# Antibody Fv substitutions against a DUF433 domain-containing protein

The target is a DUF433 domain-containing protein from a Chloroflexota bacterium.

Target sequence: MSTRTTTIAPINYIEIVEEYGERVPYLAGTRLTVAEIGNMHVNQDSDVAWIVENFDVTGMTAAKVYAAISYYLDHQAELDDYLRRQSEAARAQATRSLTEEIARLKAKHNKPSV

Starting Fv, numbered sequentially along each chain: VH: QVQLQHSGGGLEQPGGSLRISCAASGFPVSDHFMSWVRQAPGKGLQWVSTILGDGGTTHYADSVRGRFTVSRDTSKNMVYLQMNSLRVEDTALYYCVKEDRGLDFWGQGTLVTVSS VL: DIQMTQSPATLSVSPGETVTLSCRASQSIMSSLAWYRHKAGQAPMILVSGASRLASGAPARFSGSGYGTEFTLTITSLQSEDFAVYYCLQYMSSVVTFGQGTKVEVK

Predicted complex (target, then binder):
């Protein structure tokens, strides 16, 4: 009877950052989110070599990009929802801010004589 | 409420050393990217260094690499910039900055003056 | 390093005008661009992050747009506090870089 001895070989390329009350996965040591890298590769057909060359200033490698893509694929529904919510929040903020500014300008034109 | 309180600025001679500090409150510095940005008199903004959240990966502008060291003390919630081999061109107002998708929150800065 | 080029260098305008500032990156930075207003004697104030997301506390008259290499900041109905220097910043790469600034001054 023989048994195999196994040890987990972790790959430590993904860092979770707390951001605006959410836990956001980043490529460790960079300012790039896993959601951004995954979306570029999976949904926009950017190849890994291009991502390494065009967004890496220090220490980005194909291995790190593939780790981000792997994490993205395992969490794709959540990360796609994160990207969608960020875009909707930006639009909602801009719309609300414009609405508030228009209301402020209208109030100037409509306030009683002083 | 996020606050960044600066200390440690002052006057030094060329070749001297100075450590400037930033005390953070309202968030743990270990969970965020923390940057130093400076502005020399009559000049634009210049990024100096960043310390990243996980185990303290650091990046430096070319003009300071090898002379400046960014660090943090997570138990005191402090960020430091150790400035060695100071030069006259290091004279600037130094800002500590919290990063959350851009350099979002800035301290009021501390002045470092290097002159003979 | 990613170079950030702002234009114009100086803009002379009157209060109440609408202005557009430009920022160009030497390579794609996707949407990792922020805009700042820097008034003399104060810390820089973030206006926009993610190219188009209005920062918390920034006035509604500011809006940003762009993706990749070309970005703009629009200020509608310019107020007295808006006469300042404006910087763009890329925060994609390990080496962070500012544009050289656009000074918005009273005509």
């Amino acid at each position: 009877m023989s048994t195999r001895t196994t040890t987990i070989a972790p790959i430590n390329y993904i860092e979770i950052v707390e951001e605006y009350g959410e836990r956001v996965p980043y490529l460790a040591g960079t300012r790039l989110t896993v959601a951004e890298i995954g979306n570029m590769h999976v949904n926009q057909d950017s190849d890994v070599a291009w991502i390494v060359e065009n967004f890496d200033v220090t220490g980005m490698t194909a291995a790190k990009v593939y780790a981000a893509i792997s994490y993205y694929l395992d969490h794709q529904a959540e990360l796609d929802d994160y990207l969608r919510r960020q875009s909707e929040a930006a639009r909602a903020q801009a719309t609300r801010s414009l609405t508030e500014e228009i209301a402020r300008l209208k109030a100037k034109h409509n306030k009683p004589s002083v | 409420q996020v606050q960044l309180q600066h200390s440690g600025g002052g006057l030094e001679q060329p070749g001297g050393s100075l450590r400037i500090s930033c005390a953070a409150s309202g968030f743990p510095v270990s969970d965020h990217f923390m940057s130093w940005v400076r502005q020399a008199p009559g000049k634009g903004l210049q990024w100096v260094s960043t310390i990243l959240g996980d185990g303290g990966t650091t990046h430096y502008a070319d003009s300071v690499r090898g002379r400046f060291t960014v660090s943090r003390d997570t138990s005191k919630n402090m960020v430091y910039l150790q400035m060695n081999s100071l030069r006259v061109e290091d004279t600037a107002l130094y800002y500590c900055v919290k990063e959350d998708r851009g350099l979002d929150f800035w301290g009021q800065g501390t002045l470092v003056t290097v002159s003979s | 390093d990613i170079q950030m080029t702002q234009s114009p260098a100086t803009l002379s305008v009157s209060p109440g005008e609408t202005v557009t500032l430009s920022c160009r990156a030497s390579q794609s930075i996707m949407s990792s661009l922020a805009w700042y207003r820097h008034k003399a004697g104060q810390a820089p104030m973030i206006l926009v992050s993610g190219a188009s997301r209005l920062a918390s506390g920034a006035p509604a008259r500011f809006s940003g747009s762009g993706y990749g290499t070309e970005f703009t900041l629009t200020i509608t109905s310019l107020q007295s506090e808006d006469f300042a220097v404006y910087y763009c910043l890329q925060y994609m790469s390990s080496v962070v870089t500012f544009g050289q600034g656009t000074k918005v001054e009273v005509k």

All structures here are predicted, and effects on binding are computed from their interfaces rather than measured.

## Heavy R101H and light S94Q

Changing R to H at heavy position 101 and S to Q at light position 94 reduces predicted binding. In the starting design, heavy R101 (CDR-H3) lies against target E19 and forms a salt bridge with target E36, while light S94 (CDR-L3) touches target T58. The mutant cannot be placed reliably, so its contacts offer no explanation. The starting design remains the running best.

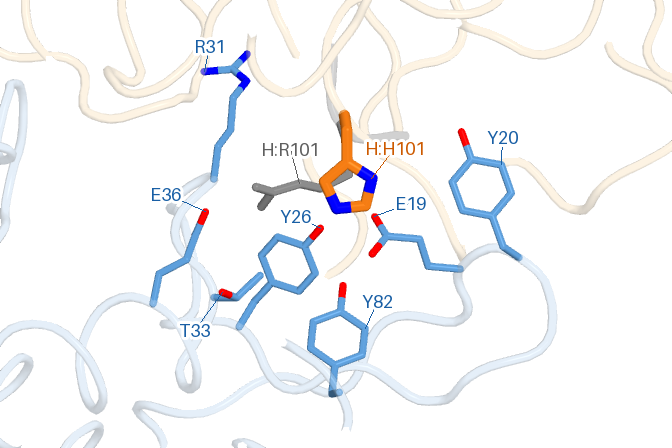
Heavy R101H overlaid on the earlier pose near target E19, Y20 and E36, with the old side chain gray, the new one orange and target residues blue. Only one of the repeated predictions is pictured each time, with dashes for its possible hydrogen bonds; only those that persist from model to model count as bonds in the text.

## Light S32K and M92V

The calculation strongly favors S to K at light position 32 together with M to V at light position 92. In CDR-L1, S32 only grazes target E36, whereas K32 forms a salt bridge with it and hydrogen-bonds to the target R31 backbone. In CDR-L3, V92 keeps methionine's contact with target F55 and adds target L32.

The pose shifts, bringing light S28 against target W50 and N54. The new charge pair plausibly matters, though neither substitution is isolated. This mutant becomes the running best.

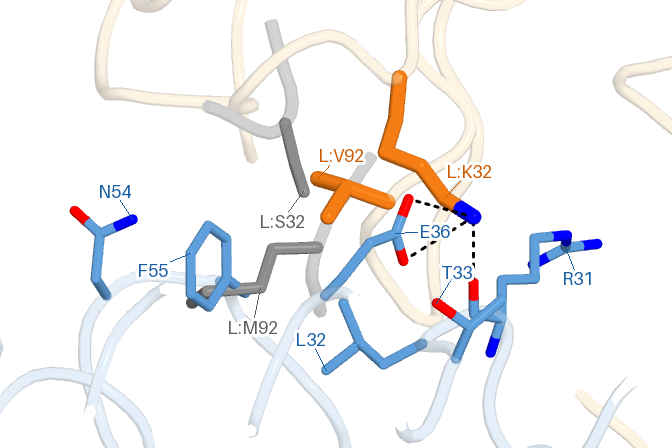
Light S32K and M92V with target R31, L32, E36 and F55.

## Heavy G53H and E99Y

With G to H at heavy position 53 and E to Y at heavy position 99, the Fv is far less likely to bind, by the model. H53 (CDR-H2) gains a hydrogen bond to target E15. Y99 (CDR-H3) still touches target R31 but loses glutamate's salt bridge, and the pose moves. The lost charge pair probably outweighs the new bond.

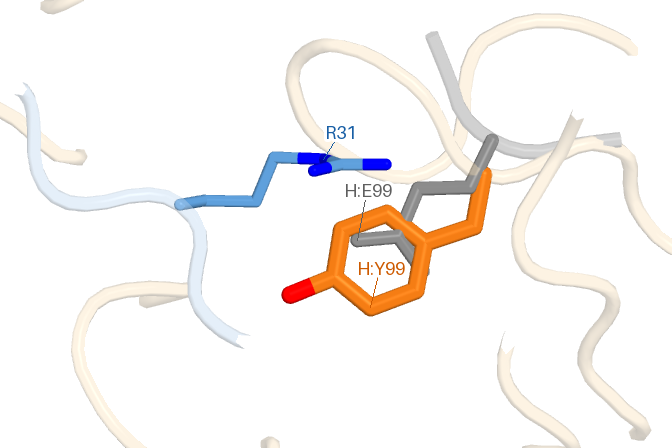
Heavy E99Y beside target R31, with the old binder overlaid on the new pose.

## Heavy F33W

Substituting F to W at heavy position 33 improves predicted binding. This CDR-H1 residue trades target V17 and Y26 for G29 and T30 while staying against R31, which light Y91 now contacts too. The larger ring seems to cover this target loop better, despite lost hydrogen bonds from heavy T50 to target R31 and heavy D104 to target Y20. W33 joins the running best.

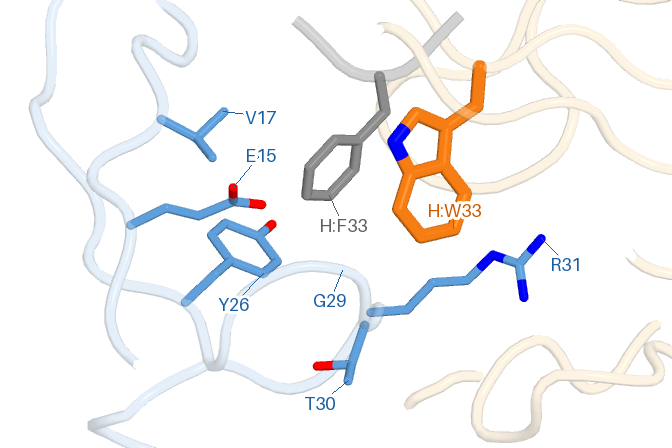
Heavy F33W with target V17, Y26, G29, T30 and R31.

## Light M30W and S93R

The pairing of M to W at light position 30 and S to R at light position 93 is expected to hurt. W30 (CDR-L1) meets the same target residues as methionine: E36, M40 and F55. R93 (CDR-L3) keeps the backbone bond to target R31 and exchanges target D56 for N54 and F55. The pose shifts and light Q27 and S28 lose their hold on the target's W50–N54 helix, perhaps displaced by the added bulk.

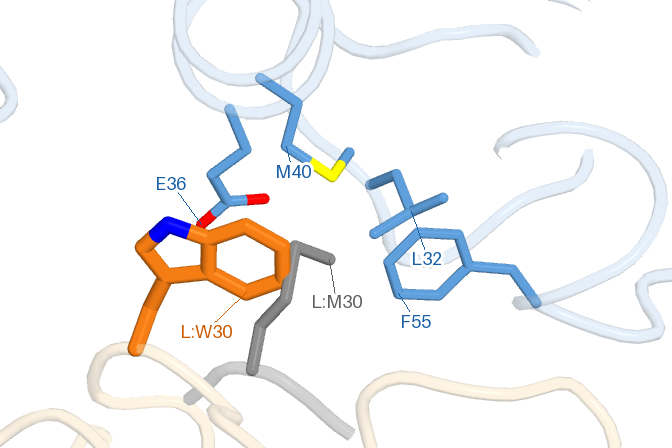
Light M30W with target L32, E36, M40 and F55.

## Heavy E99L and light Y91G

Predicted binding falls sharply with E to L at heavy position 99 and Y to G at light position 91. L99 replaces the salt bridge to target R31 with a backbone hydrogen bond, and G91 (CDR-L3) has no ring to lay against that arginine. Target R31 thus loses both a countercharge and a covering surface, and either could contribute.

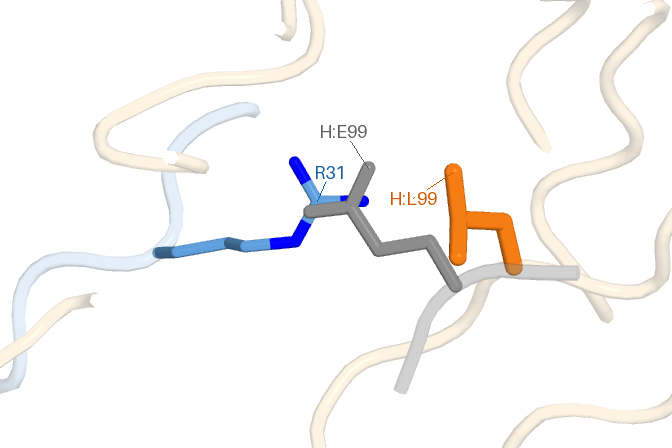
Heavy E99L beside target R31.

## Heavy H59S and light S93N

The calculation disfavors H to S at heavy position 59 combined with S to N at light position 93. Serine gives up the CDR-H2 histidine's contact with target T58. N93 adds contact with target F55 and a bond to the target D56 backbone, but light S28 leaves target W50 and N54, and light Y67 loses its bond to target Q44. The local gains apparently do not cover these losses.

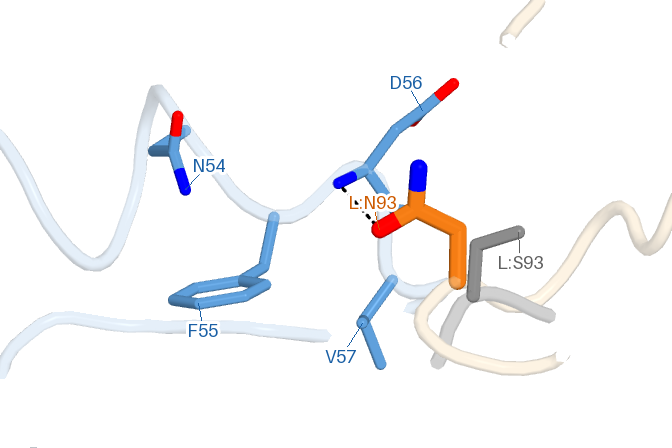
Light S93N with target N54, F55, D56 and V57.

## Heavy R101Y and light S93N

A mutant with R to Y at heavy position 101 and S to N at light position 93 is much less likely to bind, by the model. In the running best, heavy R101 rests against target E19 and Y20, forming a salt bridge with E19. Tyrosine keeps both neighbors and bonds to the Y20 backbone, but lacks the charge. N93 again gains its local contacts while light S28 lets go, suggesting that asparagine unsettles the neighboring CDR-L1.

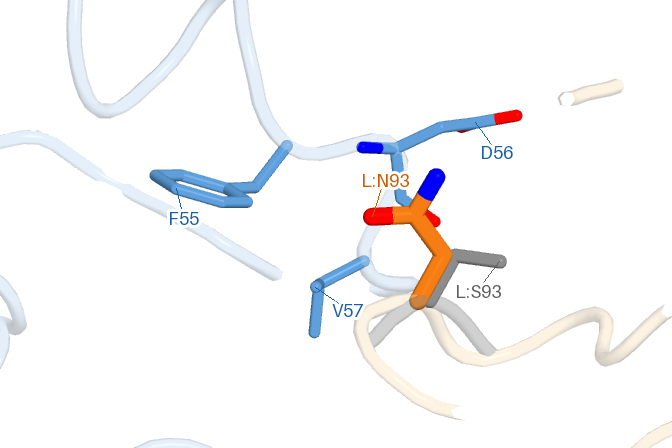
Light S93N with target F55, D56 and V57.

## Heavy E99D

Predicted binding is essentially unchanged by E to D at heavy position 99. The shorter acid makes less contact with target R31 but preserves the salt bridge, while heavy R101 swaps target E19 for E15. Charge appears to count for more than length at position 99. The running best keeps E99.

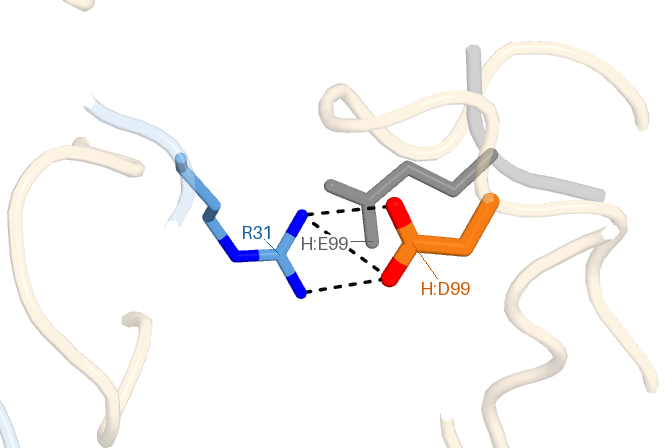
Heavy E99D beside target R31.

## Light K32E and L54N

Changing K to E at light position 32 and L to N at light position 54 is expected to hurt badly. The first puts an acid where lysine pairs with target E36, and the second replaces a CDR-L2 leucine that touches target Q93. Repulsion from E36 is a reasonable guess, but the model finds no dependable pose to support it.

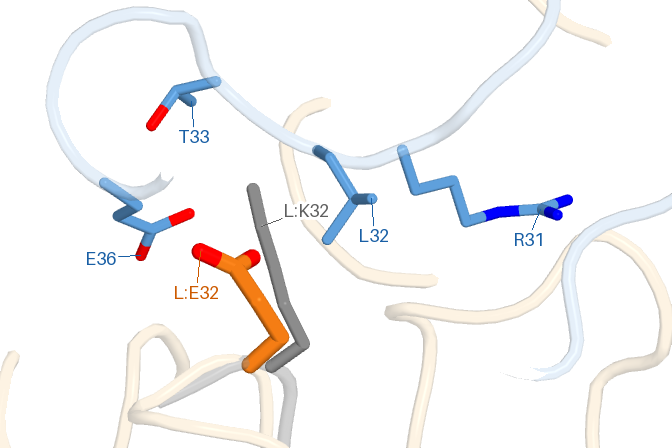
Light K32E with target R31, L32, T33 and E36.

## Heavy E99S

On its own, E to S at heavy position 99 greatly reduces predicted binding. S99 reaches target R31 through a backbone hydrogen bond but cannot form a salt bridge, and heavy R101 loses its close fit to target E19 and Y20. Set beside the tolerated aspartate, this single substitution is the clearest sign that position 99 needs a negative charge.

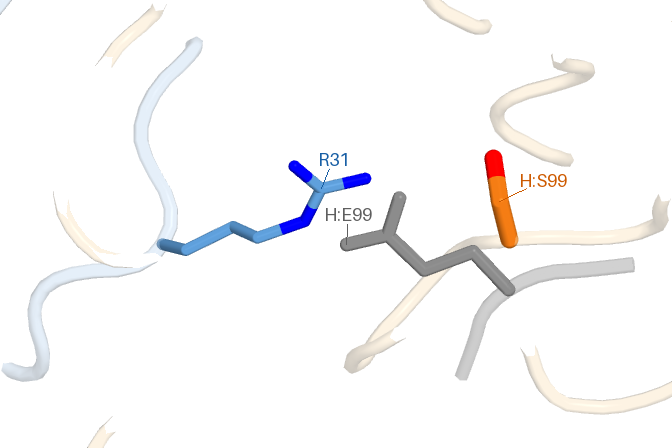
Heavy E99S beside target R31.

## Heavy R101S and light M30F

The calculation is about neutral toward R to S at heavy position 101 with M to F at light position 30. S101 gives up target E19 and hydrogen-bonds to target Y20. In a shifted pose, F30 keeps target E36 and M40 but trades F55 for N39 and L83. Gains and losses seem to balance, and the running best stands.

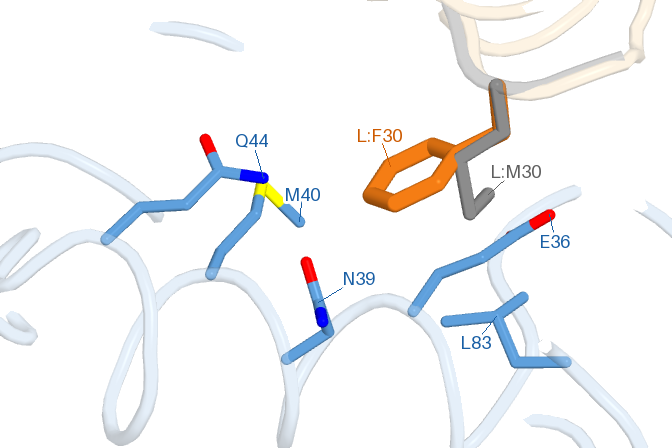
Light M30F with target E36, N39, M40 and L83, the old binder overlaid on the new pose.

## Heavy R101S and light S28D

Combining R to S at heavy position 101 with S to D at light position 28 leaves predicted binding much as it is. S101 touches only target Y20, and D28 (CDR-L1) retains serine's contact with target W50 and backbone bond to target N54. Both S101 mutants hold level, so the salt bridge to target E19 looks dispensable. Neither substitution is carried forward.

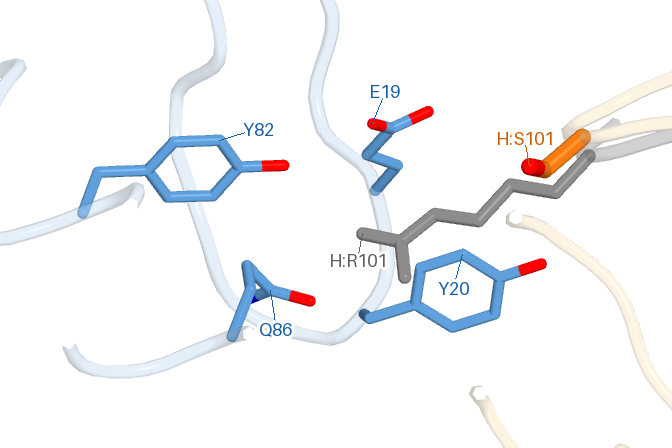
Heavy R101S with target E19, Y20, Y82 and Q86.

## Heavy W33T and R101W

W to T at heavy position 33 plus R to W at heavy position 101 is strongly disfavored by the calculation. Threonine loses tryptophan's contacts with target G29, T30 and R31. W101 stays against target E19 and Y20 without a salt bridge. Since serine also lacks that bridge, the uncovered target loop or the bulk at 101 is the likelier cause.

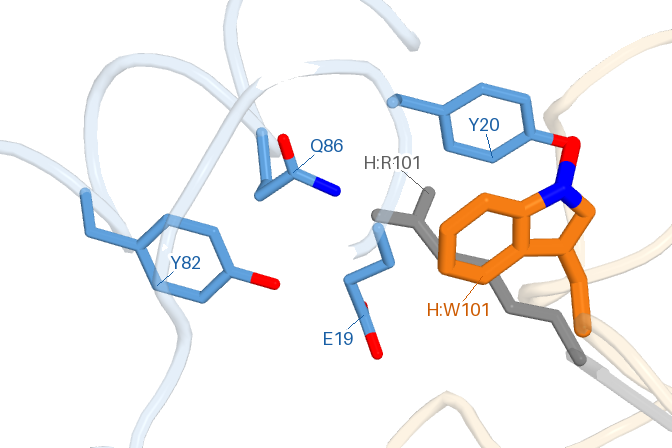
Heavy R101W with target E19, Y20, Y82 and Q86.

## Light L54Y and S94L

Predicted binding drops steeply with L to Y at light position 54 and S to L at light position 94. Y54 keeps the contact with target Q93. In the running best, S94 hydrogen-bonds to the target D56 backbone and to both the backbone and side chain of target T58. Leucine, with no hydroxyl, merely brushes this loop, and light S28 detaches too. The lost bonds are the more probable explanation.

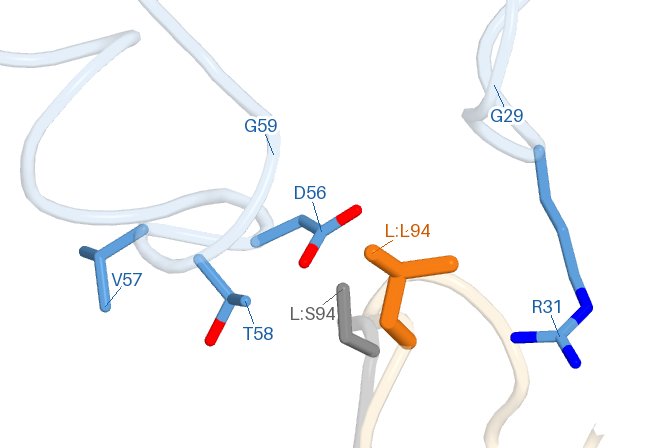
Light S94L with target G29, R31, D56 and T58.

## Light L54E and Y91R

By the model, L to E at light position 54 and Y to R at light position 91 make binding far less likely. E54 loses target Q93 and finds no lasting partner. R91 puts a positive charge next to target R31, which probably repels it, and heavy E99 loses some contact with that arginine.

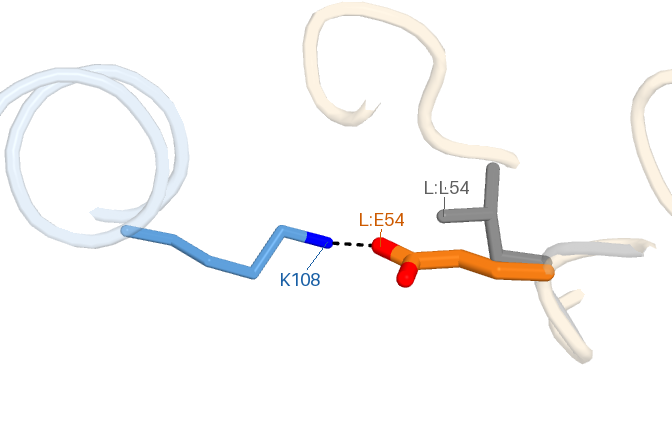
Light L54E near target K108, with the old binder overlaid on the new pose.

## Light S28V and M30L

S to V at light position 28 with M to L at light position 30 is expected to help. Both keep their partners: V28 lies against target W50 with a backbone bond to target N54, and L30 meets target E36, M40 and F55. The pose shifts, and light V92 regains contact with target L32. The branched nonpolar side chains may fit this largely hydrophobic surface more snugly, though the contacts say little about why. The mutant becomes the running best.

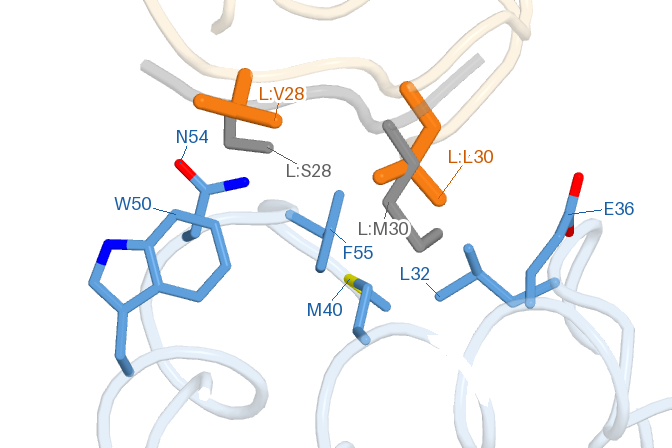
Light S28V and M30L with target L32, E36, M40, W50, N54 and F55.

## Light Y91F

Y to F at light position 91 makes no real difference to predicted binding. Either ring lies against target R31, so the hydroxyl appears unnecessary. The running best retains Y91.

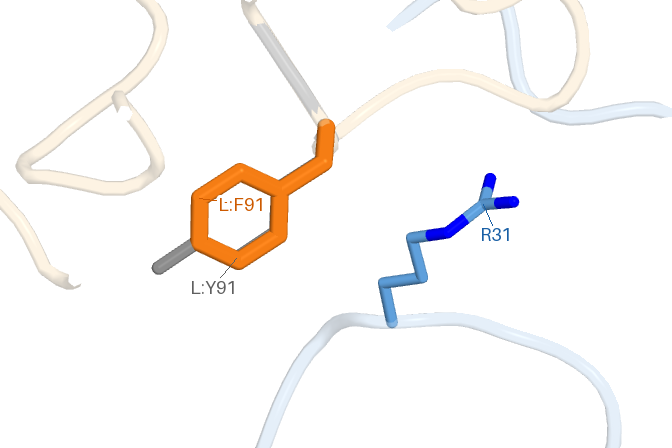
Light Y91F beside target R31, with the old binder overlaid on the new pose.

## Final design and target preferences

The best design overall carries heavy F33W and light S28V, M30L, S32K and M92V. Its interface is confidently modelled, and its predicted binding is far better than that of the starting Fv.

Final sequence: VH: QVQLQHSGGGLEQPGGSLRISCAASGFPVSDHWMSWVRQAPGKGLQWVSTILGDGGTTHYADSVRGRFTVSRDTSKNMVYLQMNSLRVEDTALYYCVKEDRGLDFWGQGTLVTVSS VL: DIQMTQSPATLSVSPGETVTLSCRASQVILSKLAWYRHKAGQAPMILVSGASRLASGAPARFSGSGYGTEFTLTITSLQSEDFAVYYCLQYVSSVVTFGQGTKVEVK

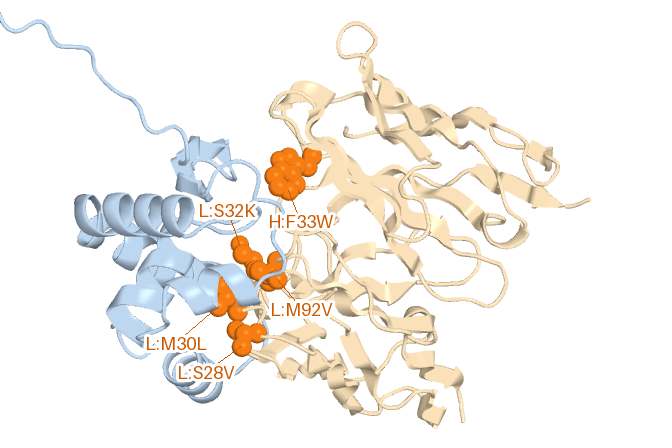
The final complex, with the target pale blue, the binder pale orange and side chains that differ from the start as orange spheres.

The predictions favor an interface centered on target R31, with an acid at heavy 99, tryptophan at heavy 33 and an aromatic ring at light 91. They favor lysine at light 32 opposite target E36, and modest nonpolar side chains at light 28, 30 and 92 against target W50, M40, F55 and L32. Serines at light 93 and 94 suit the hydrogen bonds to target R31 and the D56–T58 loop, while heavy 101 appears to accept arginine or serine.

The calculation most clearly disfavors removing the charge at heavy 99. On the evidence of paired substitutions, it also argues against like charges beside target R31 or E36, small residues at heavy 33 or light 91, larger residues at light 93 or 94, and rings at heavy 101.